Substitutions in a minibinder against a Methanosarcinaceae CoA-binding protein

Target, a CoA-binding protein from Methanosarcinaceae (possibly a single domain of it): MNDAESFWEGNSYLIVTDRSKPAIKLTIDELKNRGLSVQALDIKDLGASQVQAALEALSLPVEKVVIGITAMEPADIIQYLLGRGCEDIWVHWRTDTEKVREMASGTAGNIMTGKCPMLYLGSGLSIHGMHRLIARSFGKY

Starting minibinder: SFMEEVKRYYRRLARIFRDEAGPDAPAAKSDEYAGMTADEYIERLEAVDDEEELLRLAASLPV

The two are predicted to dock like this:
């Protein structure tokens, strides 16, 4: 079983969102629907110090982390969470930055990029097939 | 059909965007569909009969 598949077999999830990616809302809803432990941290409209305070209020580490934000650099949040003992970090499709990709290639934690959670949490072929089709269309124009 | 599944999924995504960003916020991000709101996106999505157009429309929504 590859690392992406095993990520979604966890029991406890922290989701960091700024509500810019609707697939992250679907992810939160699906994990809750499965009866799993879900903490959602919404950083929309927070400045850097407010984000840090919100992170410091969390009960860490958490087994699995999903990051889906576009309004600020995710690498700083990831660095903090790794420092607090989180080991499995999922960075949502098309939200990784150069700094995140550099972190993922290093030795820190297990940082996954380039994949949408809904490819693994969907009800089956329809969602999976749609994401595969869309990924192919980006590369084939 | 596959096209119906794509339409159903992107309709769900567009509705979430509308609920979180507001009904007047531009949802589509490509030049072809620039300025389109989520409700306008859904209307176009439901009317599409061509797979290539559907793919372009799907690619324009930041998921």
């Amino acid at each position: 079983m590859n690392d992406a598949e095993s990520f979604w077999e966890g029991n406890s999830y922290l989701i960091v969102t700024d509500r810019s990616k609707p697939a992250i809302k679907l992810t939160i809803d699906e994990l809750k629907n499965r009866g799993l432990s879900v903490q959602a941290l919404d950083i929309k409209d927070l400045g850097a110090s407010q984000v840090q305070a919100a992170l410091e209020a969390l009960s860490l580490p958490v087994e699995k982390v999903v990051i889906g934000i576009t309004a600020m650099e995710p690498a700083d949040i990831i660095q903090y969470l790794l420092g607090r003992g989180c080991e499995d970090i999922w960075v949502h499709w098309r939200t990784d930055t150069e700094k995140v990709r550099e972190m993922a290639s290093g030795t820190a934690g297990n940082i996954m990029t380039g994949k949408c959670p809904m490819l693994y949490l969907g009800s089956g072929l329809s969602i999976h097939g749609m994401h595969r089709l869309i990924a192919r269309s980006f590369g084939k124009y | 059909s596959f096209m119906e599944e794509v339409k159903r999924y992107y309709r769900r995504l567009a509705r979430i965007f509308r609920d979180e960003a507001g009904p007047d916020a531009p949802a589509a991000k490509s030049d072809e569909y620039a300025g389109m709101t989520a409700d306008e996106y859904i209307e176009r999505l439901e009317a599409v009969d061509d797979e290539e157009e559907l793919l372009r429309l799907a690619a324009s929504l930041p998921v």

All structures and binding effects here are model predictions, and experiments might show otherwise.

1. A58F replaced a residue of the binder's third helix that had no steady contact with the target. By the model, the variant was about as likely to bind as the starting design, which remained the running best. The new ring lay against target W93, L133 and S137, but these added contacts brought no evident benefit.

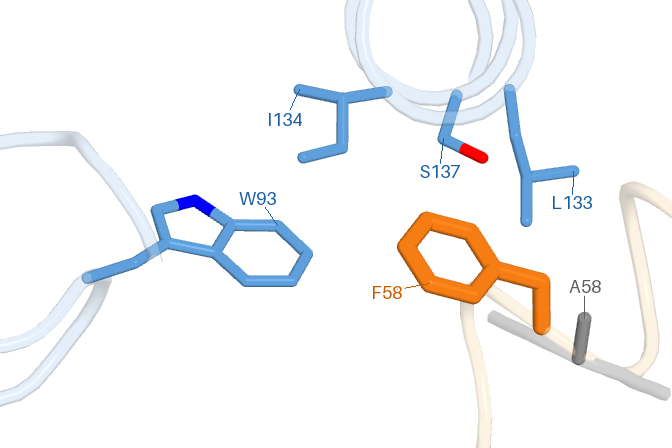
Close-up of A58F with target W93, L133, I134 and S137, showing the old side chain in gray, the new one in orange and target residues in blue. Throughout, dashed lines are the polar contacts of just the one model drawn; the text goes by what most predictions agree on, which may be fewer bonds.

2. Y10R+L13V+R56F altered the binder's first and third helices. Y10 had no steady contact, L13 rested on target P22, A23 and L26, and R56 lay against target Y141 with a backbone hydrogen bond. The variant was expected to be a weaker binder and was dropped. It could not be placed reliably on the target. Shortening L13 may have loosened a hydrophobic contact, though any of the three substitutions could have been responsible.

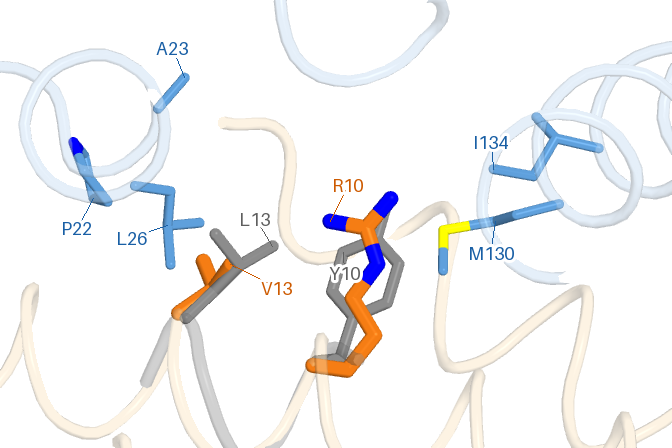
Close-up of L13V and Y10R with target P22, A23, L26, M130 and I134.

3. E5Q+E51Q neutralized two binder glutamates: E5, in the first helix, grazed target S126, while E51, in the third, had no regular partner. The model rated binding less likely, and the starting design stayed. No dependable pose emerged. The old contacts explained little, although losing negative charge may have mattered against a target surface rich in arginine and lysine.

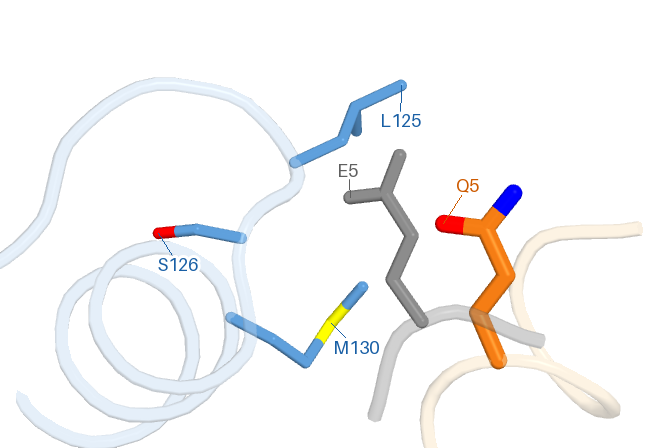
Close-up of E5Q with target L125, S126 and M130.

4. E43A shortened a residue in the binder's second helix that made no lasting contact with the target. Predicted binding was essentially unchanged, and the substitution was not kept. The alanine also stayed clear, as would suit a position outside the interface.

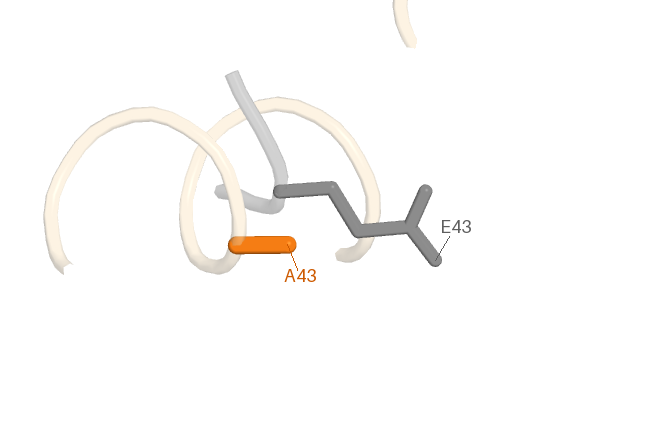
Close-up of E43A, with no target residue near enough to be drawn.

5. E5A+R12M changed the binder's first helix, where E5 brushed target S126 and R12 lay on target L26. The variant was expected to bind about as well as the running best, which it did not replace. The pose shifted, leaving A5 and M12 only lightly touching target M130 and L26, respectively. Binder E20 gained contacts with target R19 and K25, while binder F2 left target G129 and binder V63 lost its hydrogen bond to target H92. Gains and losses may have cancelled.

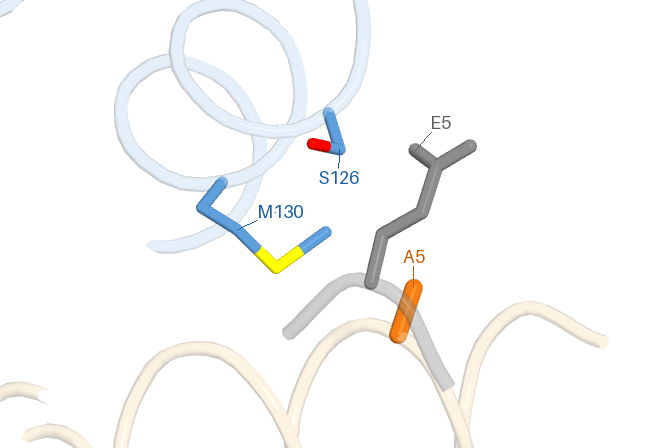
Close-up of E5A with target S126 and M130.

6. P62N replaced a proline in the binder's C-terminal loop that skimmed target S20, K21 and P22. The variant was expected to be a stronger binder and became the running best. N62 formed a hydrogen bond with target K21; elsewhere, binder F17 settled on target P22 and binder A59 made a backbone hydrogen bond to target R94. Asparagine offers a polar amide and more backbone freedom than proline, and either could have helped the loop fit.

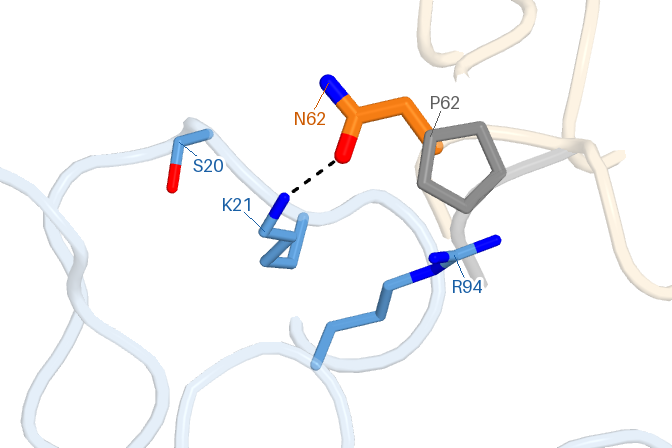
Close-up of P62N with target S20, K21 and R94.

7. Y10E put an acid in the binder's first helix, in place of a tyrosine that only grazed target F138. By the model, the variant was far less likely to bind, and it was discarded. Its position on the target became uncertain. So light a contact hardly explained the loss, but the ring may have supported the binder's own fold or covered a nonpolar area unsuited to a charge.

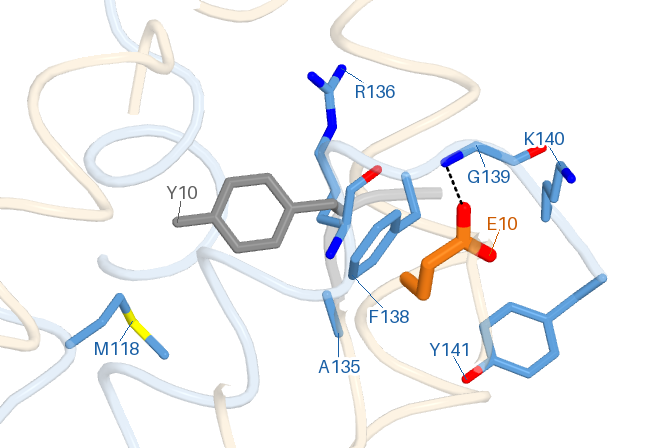
Close-up of Y10E with target M118, A135, R136, F138, G139, K140 and Y141.

8. E5R+Y9I+Y10E changed three residues of the binder's first helix. E5 was hydrogen-bonded to target S126, Y9 lay across target M118, S123, G124 and L125, and Y10 brushed target F138. A much weaker binder was predicted, so the running best stood. No reliable pose was found. Y10E alone had caused a large loss, so the trial revealed little about the other two substitutions.

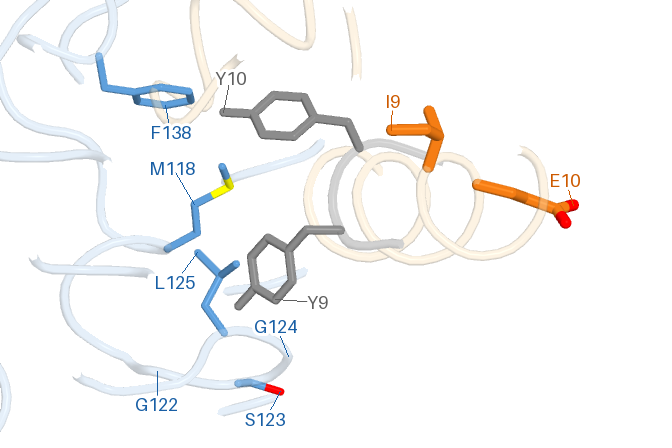
Close-up of Y9I and Y10E, with the variant laid onto the earlier design's pose beside target M118, G122, S123, G124, L125 and F138.

9. K29S+V63I altered two loop positions in the binder. K29 lightly touched target R94, while the terminal V63 rested on target A23 and W93 and made backbone hydrogen bonds to target A23 and H92. The model judged the variant more likely to bind, and both substitutions were carried forward. I63 kept those hydrogen bonds and the W93 contact, S29 had no steady partner, and binder A59 lost its bond to R94. A larger nonpolar group beside the tryptophan or less positive charge near the arginine might have helped; this trial could not separate them.

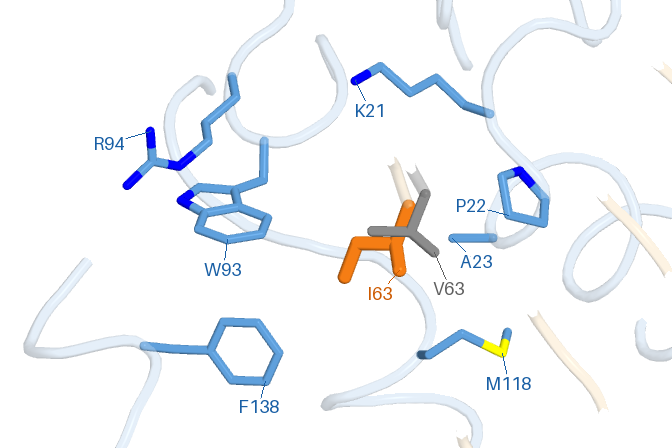
Close-up of V63I with target K21, P22, A23, W93, R94, M118 and F138.

10. F2M+F17I removed two rings from the binder's first helix, F2 lying on target R132 and L133 and F17 on target P22. The variant was expected to be a weaker binder and was set aside. The pose moved: I17 still met P22, but M2 merely grazed target M130. Binder Y10 gained a hydrogen bond to target H131, and binder L55 reached target I134. One or both rings had probably helped seat the helix.

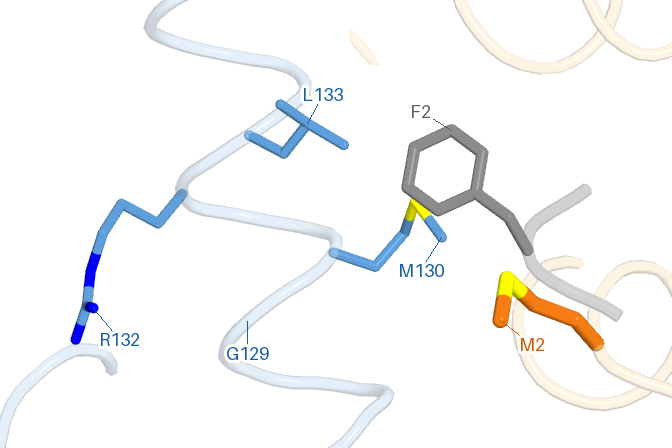
Close-up of F2M with target G129, M130, R132 and L133.

11. I63V restored valine at the binder's terminus, where isoleucine lay on target W93 and made backbone hydrogen bonds to target A23 and H92. Binding became less likely, by the model, and I63 was retained. Valine preserved the hydrogen bonds but lost the W93 contact. This single reversal suggested that isoleucine's extra carbon had contributed to the gain in trial 9.

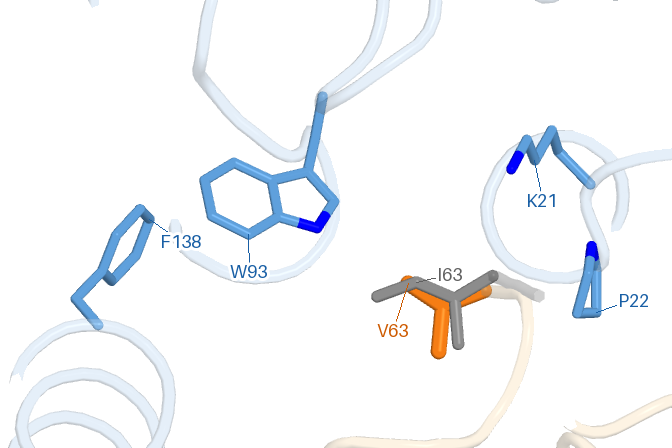
Close-up of I63V with target K21, P22, W93 and F138.

12. Y9R replaced a tyrosine in the binder's first helix that now only brushed target M118. The variant was expected to be a far weaker binder and was not adopted. The model could not settle on a pose. The slight former contact did not account for this, though a long, positively charged side chain may have been a poor match for the neighboring target surface.

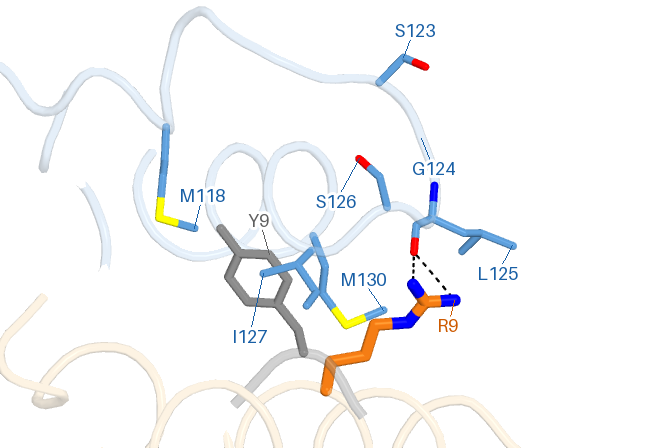
Close-up of Y9R with target M118, S123, G124, L125, S126, I127 and M130.

13. L61F enlarged a residue in the binder's C-terminal loop that had no steady target contact. By the model, this design was more likely to bind, and it took over as the running best. F61 reached target P22, and binder I63 regained contact with target A23. Aromatic rings stack well against proline, and this pairing probably steadied the end of the chain.

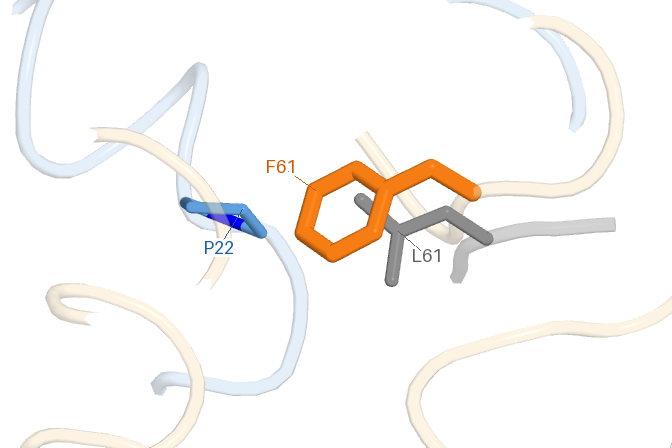
Close-up of L61F with target P22.

14. N62P returned proline to the binder's terminal loop, where asparagine was by then only skimming target S20, K21 and P22. The prediction was for a much weaker binder, so N62 stayed. Proline touched the same residues just as lightly, but binder I63 lost contact with target A23, and binder E52 lost a salt bridge with target R136. Together with trial 6, this suggested that loop shape mattered more here than any direct side-chain bond.

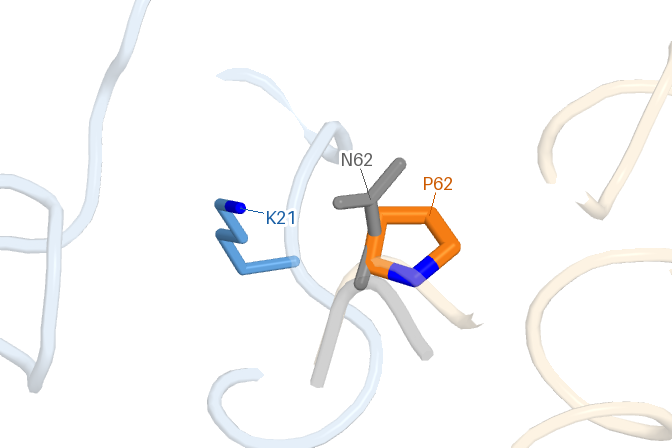
Close-up of N62P with target K21.

15. A21V+E52R changed binder A21, in the first helix, which grazed target R19 and K44, and binder E52, in the third, which formed a salt bridge with target R136. The variant was less likely to bind, by the model, and neither substitution was kept. V21 leaned on target S20, while R52 found no stable partner. Replacing an attraction with like charges was a plausible cause, although the bulkier valine could also have contributed.

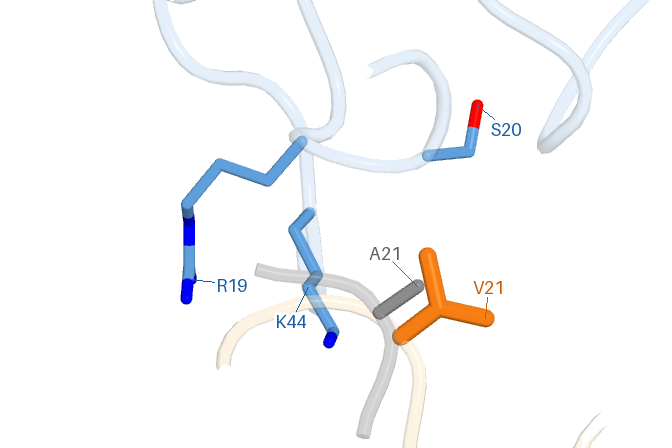
Close-up of A21V with target R19, S20 and K44.

16. F2W+Y10V altered the binder's first helix, where F2 rested on target G129 and R132 and Y10 on target L133. A weaker binder was expected, and the running best was unchanged. W2 kept only R132, V10 made no steady contact, and binder I63 slipped off target A23. Binder V6, R12 and N62 gained contacts with target G129, L26 and S20, respectively, apparently without compensating. The result fitted a preference for tyrosine at position 10, but tryptophan's share in it was unknown.

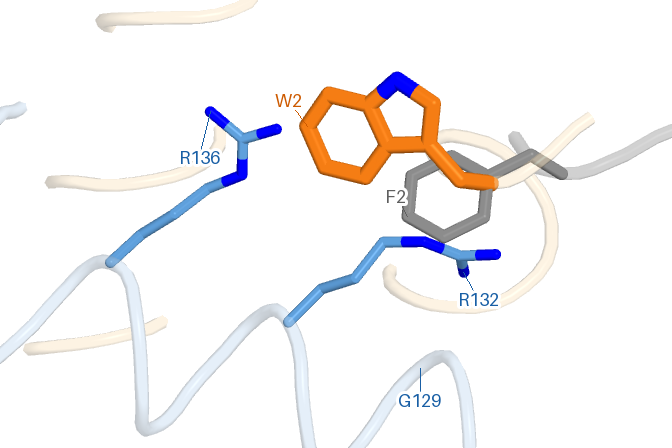
Close-up of F2W with target G129, R132 and R136.

17. E20M+N62F made two polar binder residues hydrophobic. E20, in the first helix, lay against target R19 and K25, and N62, in the terminal loop, lightly met target S20, K21 and P22. The model made binding far less likely, and the variant was dropped. It had no trustworthy pose. Removing an acid from between basic residues or crowding the loop with a ring could each have been costly.

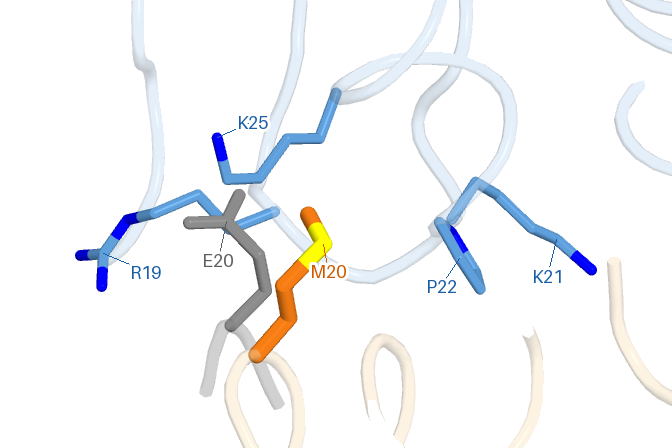
Close-up of E20M with target R19, K21, P22 and K25.

18. Y9E+A25E+R56D introduced three acids into the binder. Y9, in the first helix, rested on target L125, whereas A25, in a loop, and R56, in the third helix, had no steady contacts. This variant was expected to be a stronger binder and became the running best. D56 formed a salt bridge with target R136, E9 lay against target G124 and L125, and E25 remained unpaired. Binder A21 also gained backbone hydrogen bonds to target R19 and K44. A better charge match to the basic surface was a likely reason, though no single substitution could be credited.

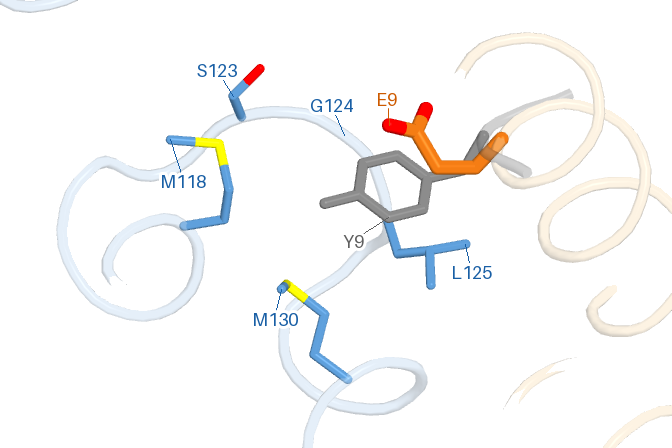
Close-up of Y9E with target M118, S123, G124, L125 and M130.

19. R8I replaced an arginine in the binder's first helix that had no regular target contact. The variant was about as likely to bind, by the model, and was not carried forward. I8 likewise stayed off the target. Binder E9 lost its contacts with target G124 and L125, and binder D56 its salt bridge with target R136, suggesting that these particular contacts were not essential.

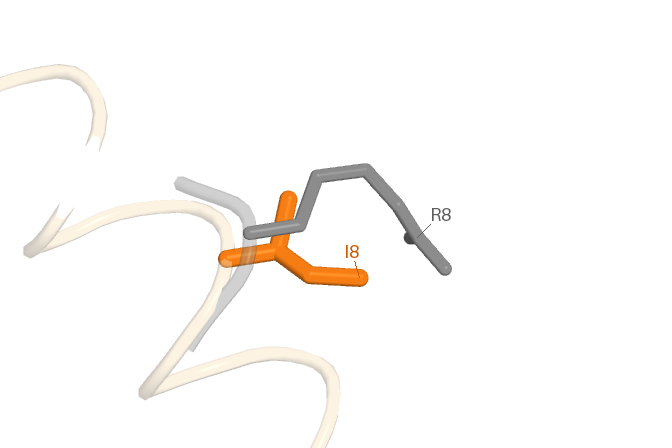
Close-up of R8I, with no target residue close enough to be drawn.

The best design overall came from trial 18 and carried Y9E+A25E+K29S+R56D+L61F+P62N+V63I. It had a confidently modelled interface and was expected to be a far stronger binder than the starting design.

Final minibinder: SFMEEVKREYRRLARIFRDEAGPDEPAASSDEYAGMTADEYIERLEAVDDEEELLDLAASFNI

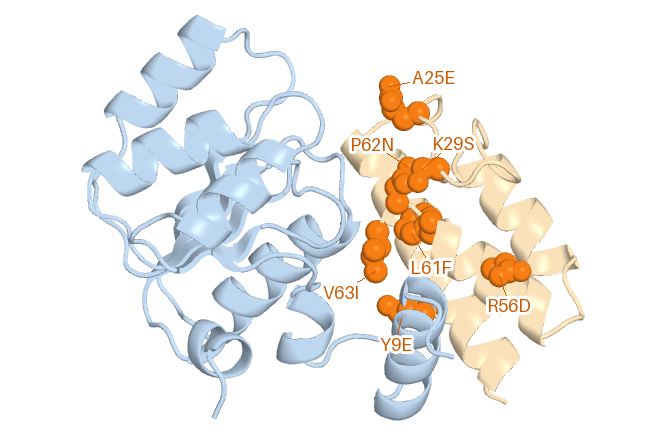
The whole final complex, with the target in pale blue, the binder in pale orange and side chains that differ from the start as orange spheres.

The predictions favored nonpolar side chains over two areas of the target. Binder I16, F17 and F61 gathered around target P22, while binder I63 lay on target W93 and bonded through its backbone to target A23. On the target helix bearing G129, R132, L133 and R136, the nonpolar contacts came from binder F2, Y10 and L55. Single substitutions gave the clearest support to tyrosine at binder position 10, phenylalanine at 61, asparagine at 62 and isoleucine at 63.

Around these areas, the predictions favored acids facing the target's basic residues: binder E20 beside target R19 and K25, binder E51 paired with target R132, and binder E52 and D56 with target R136. The small binder A21 made backbone bonds to target R19 and K44. These preferences were less certain, since they rested on modelled contacts and combined substitutions.

The choices to avoid, by the model, were arginine at binder position 9, glutamate at 10, proline at 62 and the shorter valine at 63. Variants that replaced the rings at 2 and 17 or the acids at 20, 51 and 52 also fared worse, though always with more than one substitution present.